Researcher: A glutamate sits in a helix of this target, with hydrophobic side chains on one hand and more acidic ones on the other. The protein is a VapC family toxin from a type II toxin-antitoxin system of an unclassified Geothrix, and the binder is a nanobody.

Target: MKRFLLDSNVCIACLRRKPWALKALAGVSRASVAVSPLTVGELVIGAHLSEDPNRELSKVEEFLRPIQVLPFGREEAYQWAALDAQLRRLGNRIETEDAMIAATALAHEMILVTGNTKHFNRVKGLKVVDWEHHPPKGGSGS

Starting binder: EVQLVESGGGLVQAGGSLRLSCVASGINVLNHRMAWYRQPPGNERDWVATIFAGFTDYADSVKGRFTVSRDNAKNTLYLQMNSLEPEDTATYYCWDRWDKIWGQGTLVTVSS

The two are predicted to dock like this:
Amino acid sequence: MKRFLLDSNVCIACLRRKPWALKALAGVSRASVAVSPLTVGELVIGAHLSEDPNRELSKVEEFLRPIQVLPFGREEAYQWAALDAQLRRLGNRIETEDAMIAATALAHEMILVTGNTKHFNRVKGLKVVDWEHHPPKGGSGS
Amino acid sequence: EVQLVESGGGLVQAGGSLRLSCVASGINVLNHRMAWYRQPPGNERDWVATIFAGFTDYADSVKGRFTVSRDNAKNTLYLQMNSLEPEDTATYYCWDRWDKIWGQGTLVTVSS
Repeated sequence: MKRFLLDSNVCIACLRRKPWALKALAGVSRASVAVSPLTVGELVIGAHLSEDPNRELSKVEEFLRPIQVLPFGREEAYQWAALDAQLRRLGNRIETEDAMIAATALAHEMILVTGNTKHFNRVKGLKVVDWEHHPPKGGSGS
Repeated sequence: EVQLVESGGGLVQAGGSLRLSCVASGINVLNHRMAWYRQPPGNERDWVATIFAGFTDYADSVKGRFTVSRDNAKNTLYLQMNSLEPEDTATYYCWDRWDKIWGQGTLVTVSS
């Protein structure tokens, strides 16, 4: 059964009510979707820096309420360390937060949903999809 | 509509410096996860630097030489490039990660 880890740009598109994002999210079951705590932090920081932090934080909290937040613990840290070391040896390092999100997807055998697909193609074994251009076909099960 | 317009590229001798600018409209650069990428001739775009909420991160090849910053009053993202090397020759792009918007790019050529 396919499980999806949402990157921040997908979450932001949903918060801004972009039709492609809302339709894509509606096309998969809530149980198949998660975010990393790094993405949560990114969204919450953005709310704190907005013109109306209380209102924006409420929107973020409402969006996140039905979505599983995966841990970033020992298993994810080992994956991240191995990934970062591999990328450094190849001269292909990606931003630290992105490497940590990719490691979370790898640790949980999830598909990373992002608009930055070429960026993540450097990560061996990571499955990546861009829901804007390749919407899900509906449902989480078979 | 979100737009990003880069400027400040040009020809510079090795060891020199340049400052690139990215003027944004339709967003506030303070609130967005912004980055610089570069595309060397005949190659893929490579990540250079990221700035978000006062945090910065840099590719290993530019750390210590390049500084990303922003001016909130001008809604402008900057890349200060010092100690330039011929390997820094590329088209440099400003990137709004949240909106998936690229600028049109500005060419930097570093001669020996």

Modeller: That glutamate is target E42. Numbering is sequential along each chain, not an antibody scheme. Every structure and outcome here is computed, not measured. Each step builds on the reference, the best design so far, and its replacements carry forward only if it comes out ahead.

Researcher: With Y58K in CDR2 and W95L and W98L in CDR3, is the complex more or less stable?

Modeller: Much less stable, by prediction, with no reliable pose. In the reference, binder W98 lies against target I12 and E42 and hydrogen-bonds to E42, which a leucine side chain cannot do. Binder Y58 bonds to target R93 through its backbone, and binder W95 only grazes target N116.

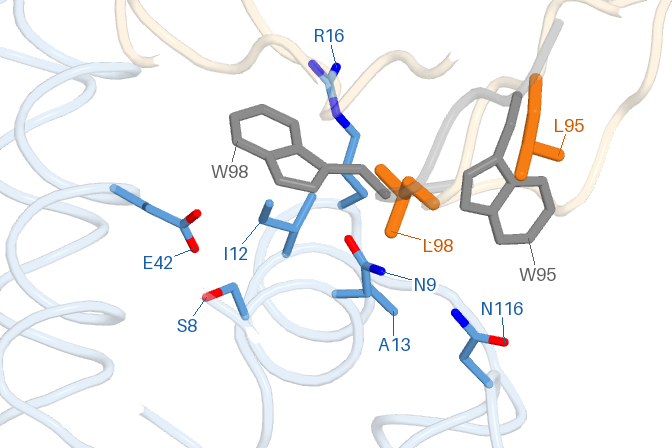
W98L and W95L near target I12, E42 and N116, with old side chains gray, new ones orange and target residues blue. The close-ups each come from a single predicted structure, whose polar contacts are dashed; the description keeps to bonds found in a majority of the models.

Researcher: Estimate what N31S in CDR1, D57R and R97E do to binding.

Modeller: They likely impair it greatly, and no dependable pose emerges. Binder R97 forms salt bridges with target D7 and D98, so a glutamate would probably be repelled. Binder D57 hydrogen-bonds to target T96, and binder N31 rests on target L49.

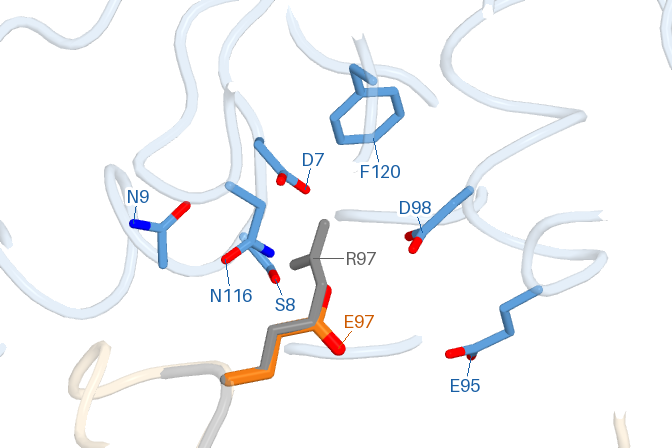
R97E, laid onto the earlier pose, near target D7, S8 and D98.

Researcher: Where does the variant with N31I, A53L and W98M stand?

Modeller: Far behind the reference in the prediction, its placement uncertain. Methionine lacks the ring NH that binder W98 can offer target E42. Binder A53 skims target I45 and L49, and leucine might crowd that spot, while N31I cannot be judged separately.

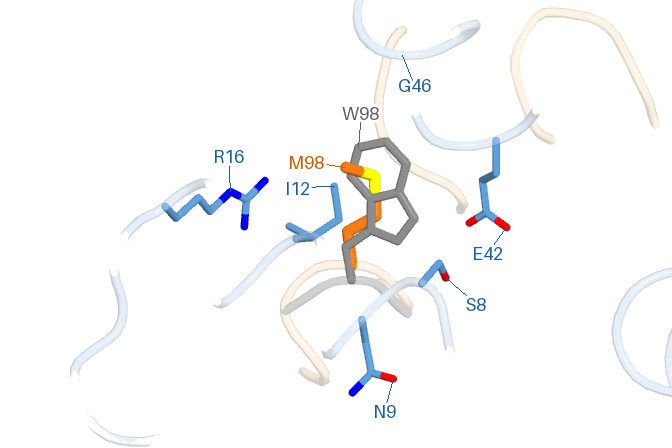
W98M, laid onto the earlier pose, near target I12 and E42.

Researcher: How stable is the complex with L30V, F52M and A53G?

Modeller: Far less stable, as modelled, without a trustworthy pose. Binder F52 in CDR2 covers target E42 and I45, and flexible methionine may replace its flat ring poorly. Binder L30 and A53 merely brush target L49, though shrinking them could alter the loops.

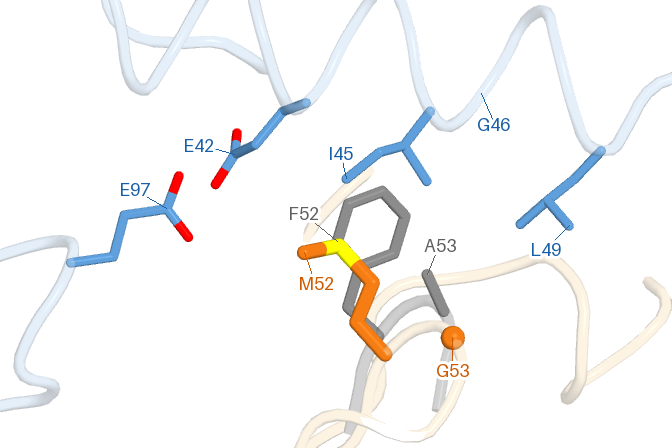
F52M and A53G near target E42, I45 and L49.

Researcher: Do N31Y, W95L, W98F and K100Y improve, impair or maintain binding?

Modeller: They are predicted to impair it. Binder F98 keeps target I12 but loses E42, L95 has no steady contact, and binder R97 loses its hydrogen bond to target S8. Binder Y31 still meets target L49. Binder Y100 trades lysine's salt bridge with target E132 for hydrogen bonds to target T114 and the N116 backbone, apparently too little compensation.

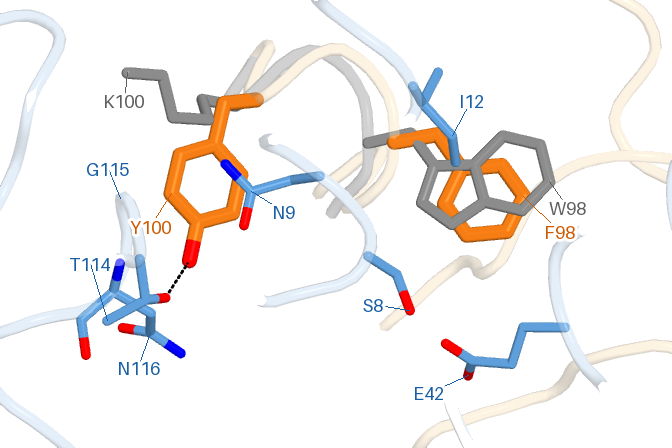
K100Y and W98F near target I12, E42, T114 and N116.

Researcher: Where do N31S, F52G and Y58H leave the design?

Modeller: Far behind, computationally, with no settled pose. Glycine removes the binder ring covering target E42 and I45, plausibly leaving a gap. Serine offers target L49 less surface, while histidine could in principle keep the backbone bond to target R93.

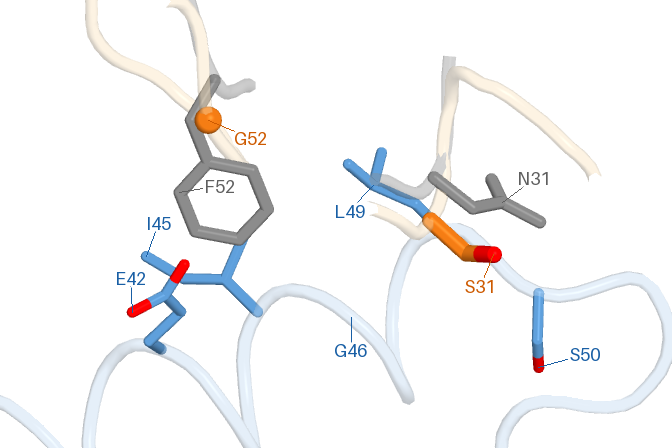
F52G and N31S near target E42, I45 and L49.

Researcher: Would L30Y, R33Y and Y58V make the complex more or less stable?

Modeller: Much less stable is the prediction, and the pose is unresolved. Binder R33 in CDR1 pairs with target E42, E95, E97 and D98. Tyrosine removes that charge and puts a broad ring among the acids, but either effect, or the other replacements, could be responsible.

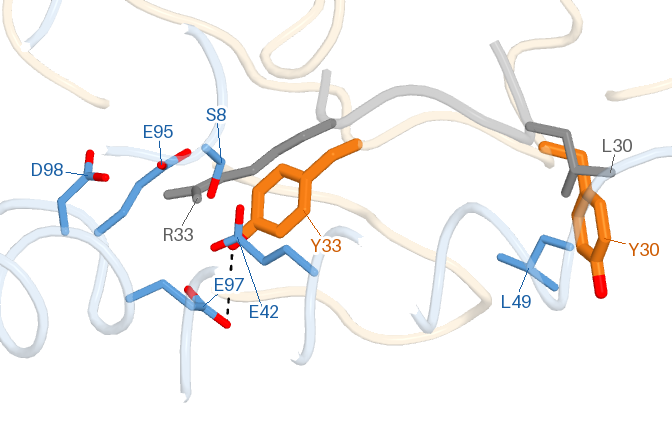
R33Y and L30Y near target E42, L49, E95 and E97.

Researcher: What is your estimate for R97D, D99E and K100R, all in CDR3?

Modeller: They likely impair binding. Binder E99 keeps the salt bridge to target R16, and R100 the one to target E132. Binder D97, however, loses arginine's bridges to target D7 and D98, making the charge reversal the main suspect. Binder T50 also loses its hydrogen bond to target E95, and binder D60 its bridge to target R93.

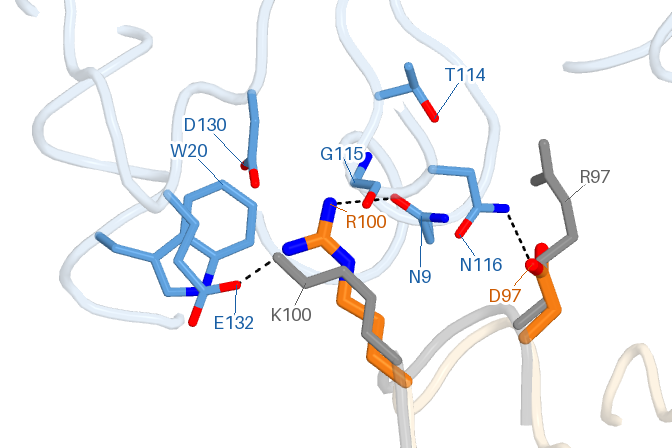
K100R and R97D near target N9, N116 and E132.

Researcher: Where does the variant with D57E, Y58D and K100Y stand?

Modeller: Ahead in the prediction, so it becomes the reference. Binder E57 keeps the hydrogen bonds to target T96 and, presumably through its extra length, forms a salt bridge with target R93. Binder D58 only grazes R93. Binder Y100 gives up target E132 but hydrogen-bonds to target N9 and the G115 backbone. The credit cannot be divided among them.

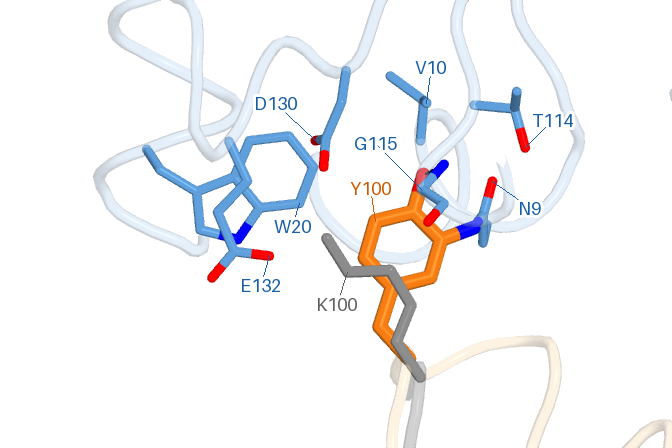
K100Y near target N9, G115 and E132.

Researcher: What happens to stability with T50I, F52Q, E57L and W98S?

Modeller: It is predicted to fall steeply, with no credible pose. Isoleucine cannot make binder T50's hydrogen bond to target E95, nor leucine binder E57's bridge to target R93. The binder also loses both rings lying against target E42.

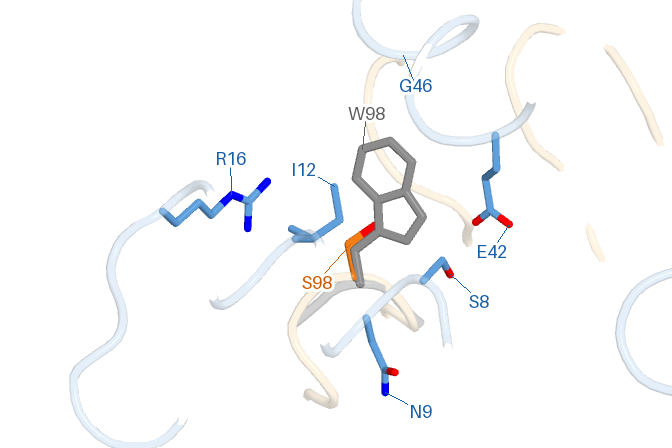
W98S, laid onto the earlier pose, near target I12 and E42.

Researcher: Estimate the effect of N31W, R97E and Y100K.

Modeller: They likely impair binding severely, leaving the placement unknown. Binder R97 now pairs with target D7, E42 and D98, so glutamate would again face like charges. Tryptophan adds bulk where binder N31 skims target L49 and S50, and lysine replaces the tyrosine bonded to target N9.

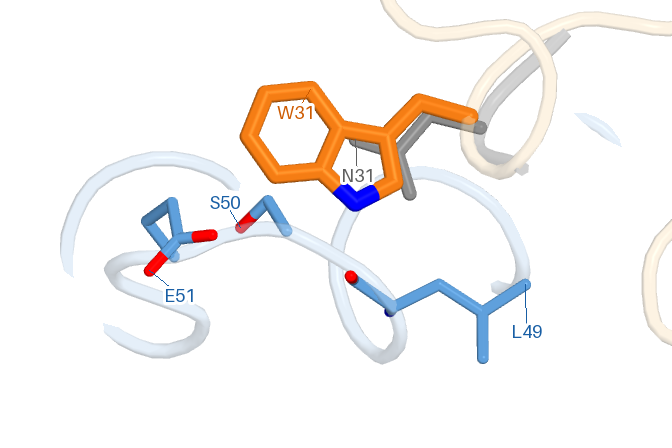
N31W, laid onto the earlier pose, near target L49 and S50.

Researcher: How do T50N, F52M and R97H compare with the reference?

Modeller: They are modelled as behind it. Binder M52 still covers target E42 and I45, so methionine can occupy that spot. Binder N50 touches target E95 without threonine's hydrogen bond. Binder H97, shorter and mostly uncharged, scarcely reaches the acids that arginine engages, which probably contributes.

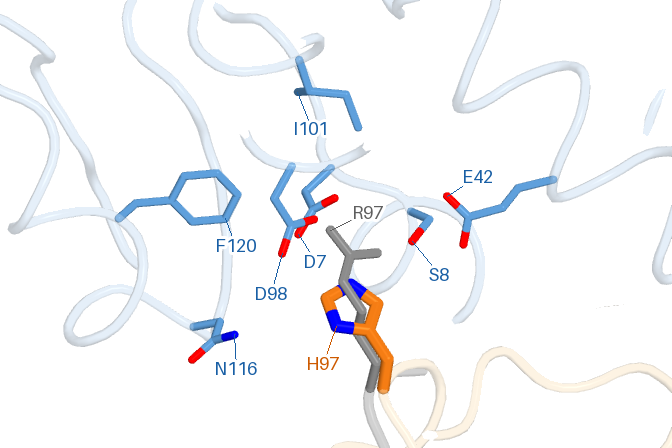
R97H near target D7, E42 and D98.

Researcher: With N31G, R97T, W98Y and D99E, is the complex more or less stable?

Modeller: Less stable, by prediction. Binder Y98 preserves contact with target I12 and a hydrogen bond to E42, binder E99 still pairs with target R16, and G31 stays marginal. The clearest loss is binder T97, which makes no salt bridges, again suggesting that the acidic patch favors arginine.

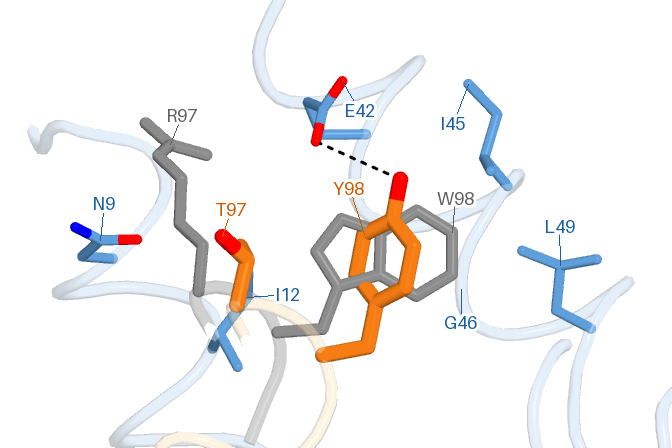
W98Y and R97T, with the old binder laid onto the new pose, near target N9, I12 and E42.

Researcher: Do F52W, E57K and D58W improve, impair or maintain binding?

Modeller: They likely impair it greatly, and no pose is convincing. Lysine at binder position 57 would turn attraction to target R93 into repulsion. The tryptophans add bulk beside target I45 and R93, though whether they clash is unknown.

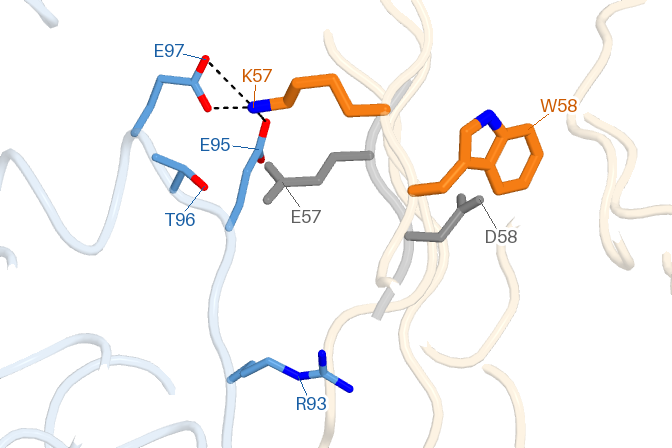
E57K and D58W near target R93, E95 and T96.

Researcher: Where does the variant with R33K, E57S and W98M stand?

Modeller: Far behind in the prediction, without a reliable pose. Lysine retains binder R33's charge opposite target E42, E95 and E97. Serine, though, cannot form the salt bridge to target R93, and methionine again removes the ring against target I12.

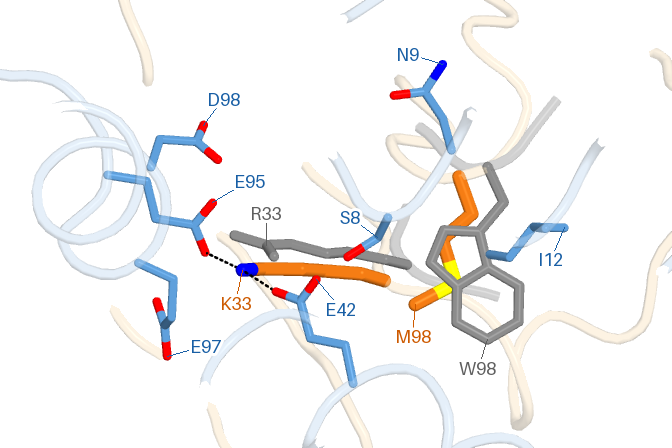
R33K and W98M near target I12, E42, E95 and E97.

Researcher: How stable is the complex with N31I, R33N, D58Y and Y100N?

Modeller: Much more stable, as predicted, making this the reference. Binder I31 settles against target L49, nonpolar against nonpolar. Binder N33 exchanges arginine's salt bridges for a hydrogen bond to target E42, while binder R97 gains a bridge to target E95 and binder W98 reaches target G46. Perhaps the smaller residue lets these neighbors seat better. Binder N100 keeps the bond to the target G115 backbone, and the restored Y58 only grazes target R93. No replacement is isolated, and N31I also appears in a far weaker prediction, so context matters.

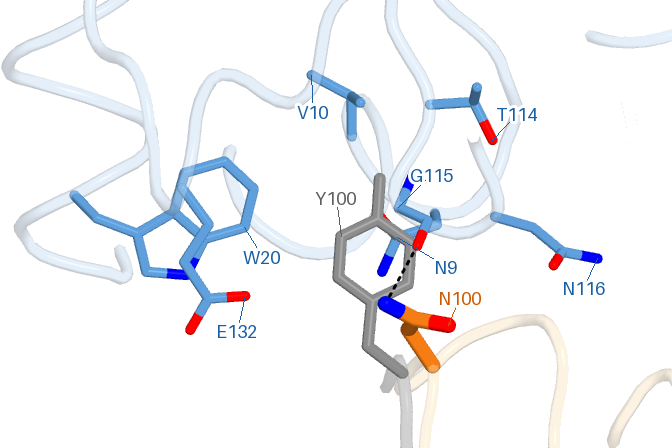
Y100N near target N9, G115 and N116.

Researcher: What is your estimate for H32Y, T50L and R97K?

Modeller: They likely impair binding. Binder Y32 gains a hydrogen bond to target R16, but L50 loses threonine's to target E95, even as binder Y37 picks one up there. Binder K97 pairs with target D98 and no longer E95, suggesting that arginine's broad, forked tip matters beyond its charge.

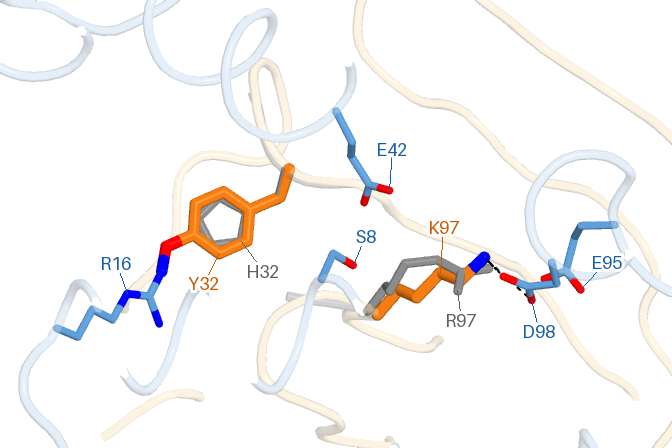
R97K and H32Y near target R16, E95 and D98.

Researcher: Where do F52D, W98Y and N100Y leave the design?

Modeller: Far behind by prediction, with no dependable pose. Aspartate strips the binder's ring from target I45 and puts a negative charge beside target E42. That seems the likeliest cause, since tyrosines at binder positions 98 and 100 each appear in earlier variants that hold a pose.

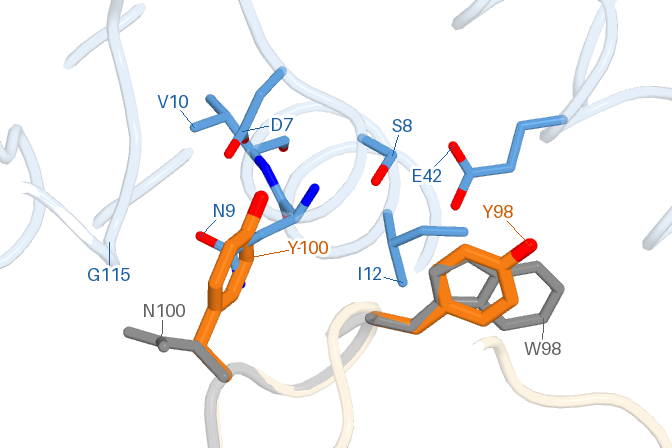
W98Y and N100Y, laid onto the earlier pose, near target N9, I12, E42 and G115.

Researcher: Which design is best overall?

Modeller: The one from step 16, predicted to bind far better than the start, with a confidently modelled interface. Its net replacements are N31I, R33N, D57E and K100N.

Final binder: EVQLVESGGGLVQAGGSLRLSCVASGINVLIHNMAWYRQPPGNERDWVATIFAGFTEYADSVKGRFTVSRDNAKNTLYLQMNSLEPEDTATYYCWDRWDNIWGQGTLVTVSS

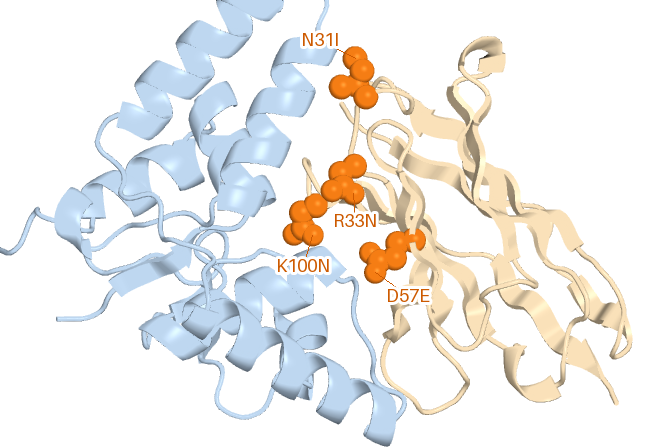
The final complex, target pale blue and binder pale orange, with side chains that differ from the start as orange spheres.

Researcher: What does this target want from a binder?

Modeller: The predictions favor aromatic cover around target E42, with binder W98 against target I12 and G46 and binder F52 against target I45. They favor arginine at binder position 97, facing target E95 and D98. Every variant altering one of these positions falls behind, though always with other replacements present.

Around that core, they favor a hydrophobic side chain at binder 31 for target L49, a hydroxyl at 50 for target E95, and glutamate at 57 for target R93 and T96. Compact, neutral asparagines at binder 33 and 100 serve target E42 and G115. Binder D99 pairs with target R16. In the binder framework, D46 pairs with target R122 and D60 with target R88 and R93, while W47 covers target I94 and Y37 meets target H119, though these framework positions go unvaried.

The predictions argue against acids at binder 52 or 97, bases at 57, and giving up the rings at 52 and 98. Nor do they reward salt bridges for their own sake, since the best design does without those of binder R33.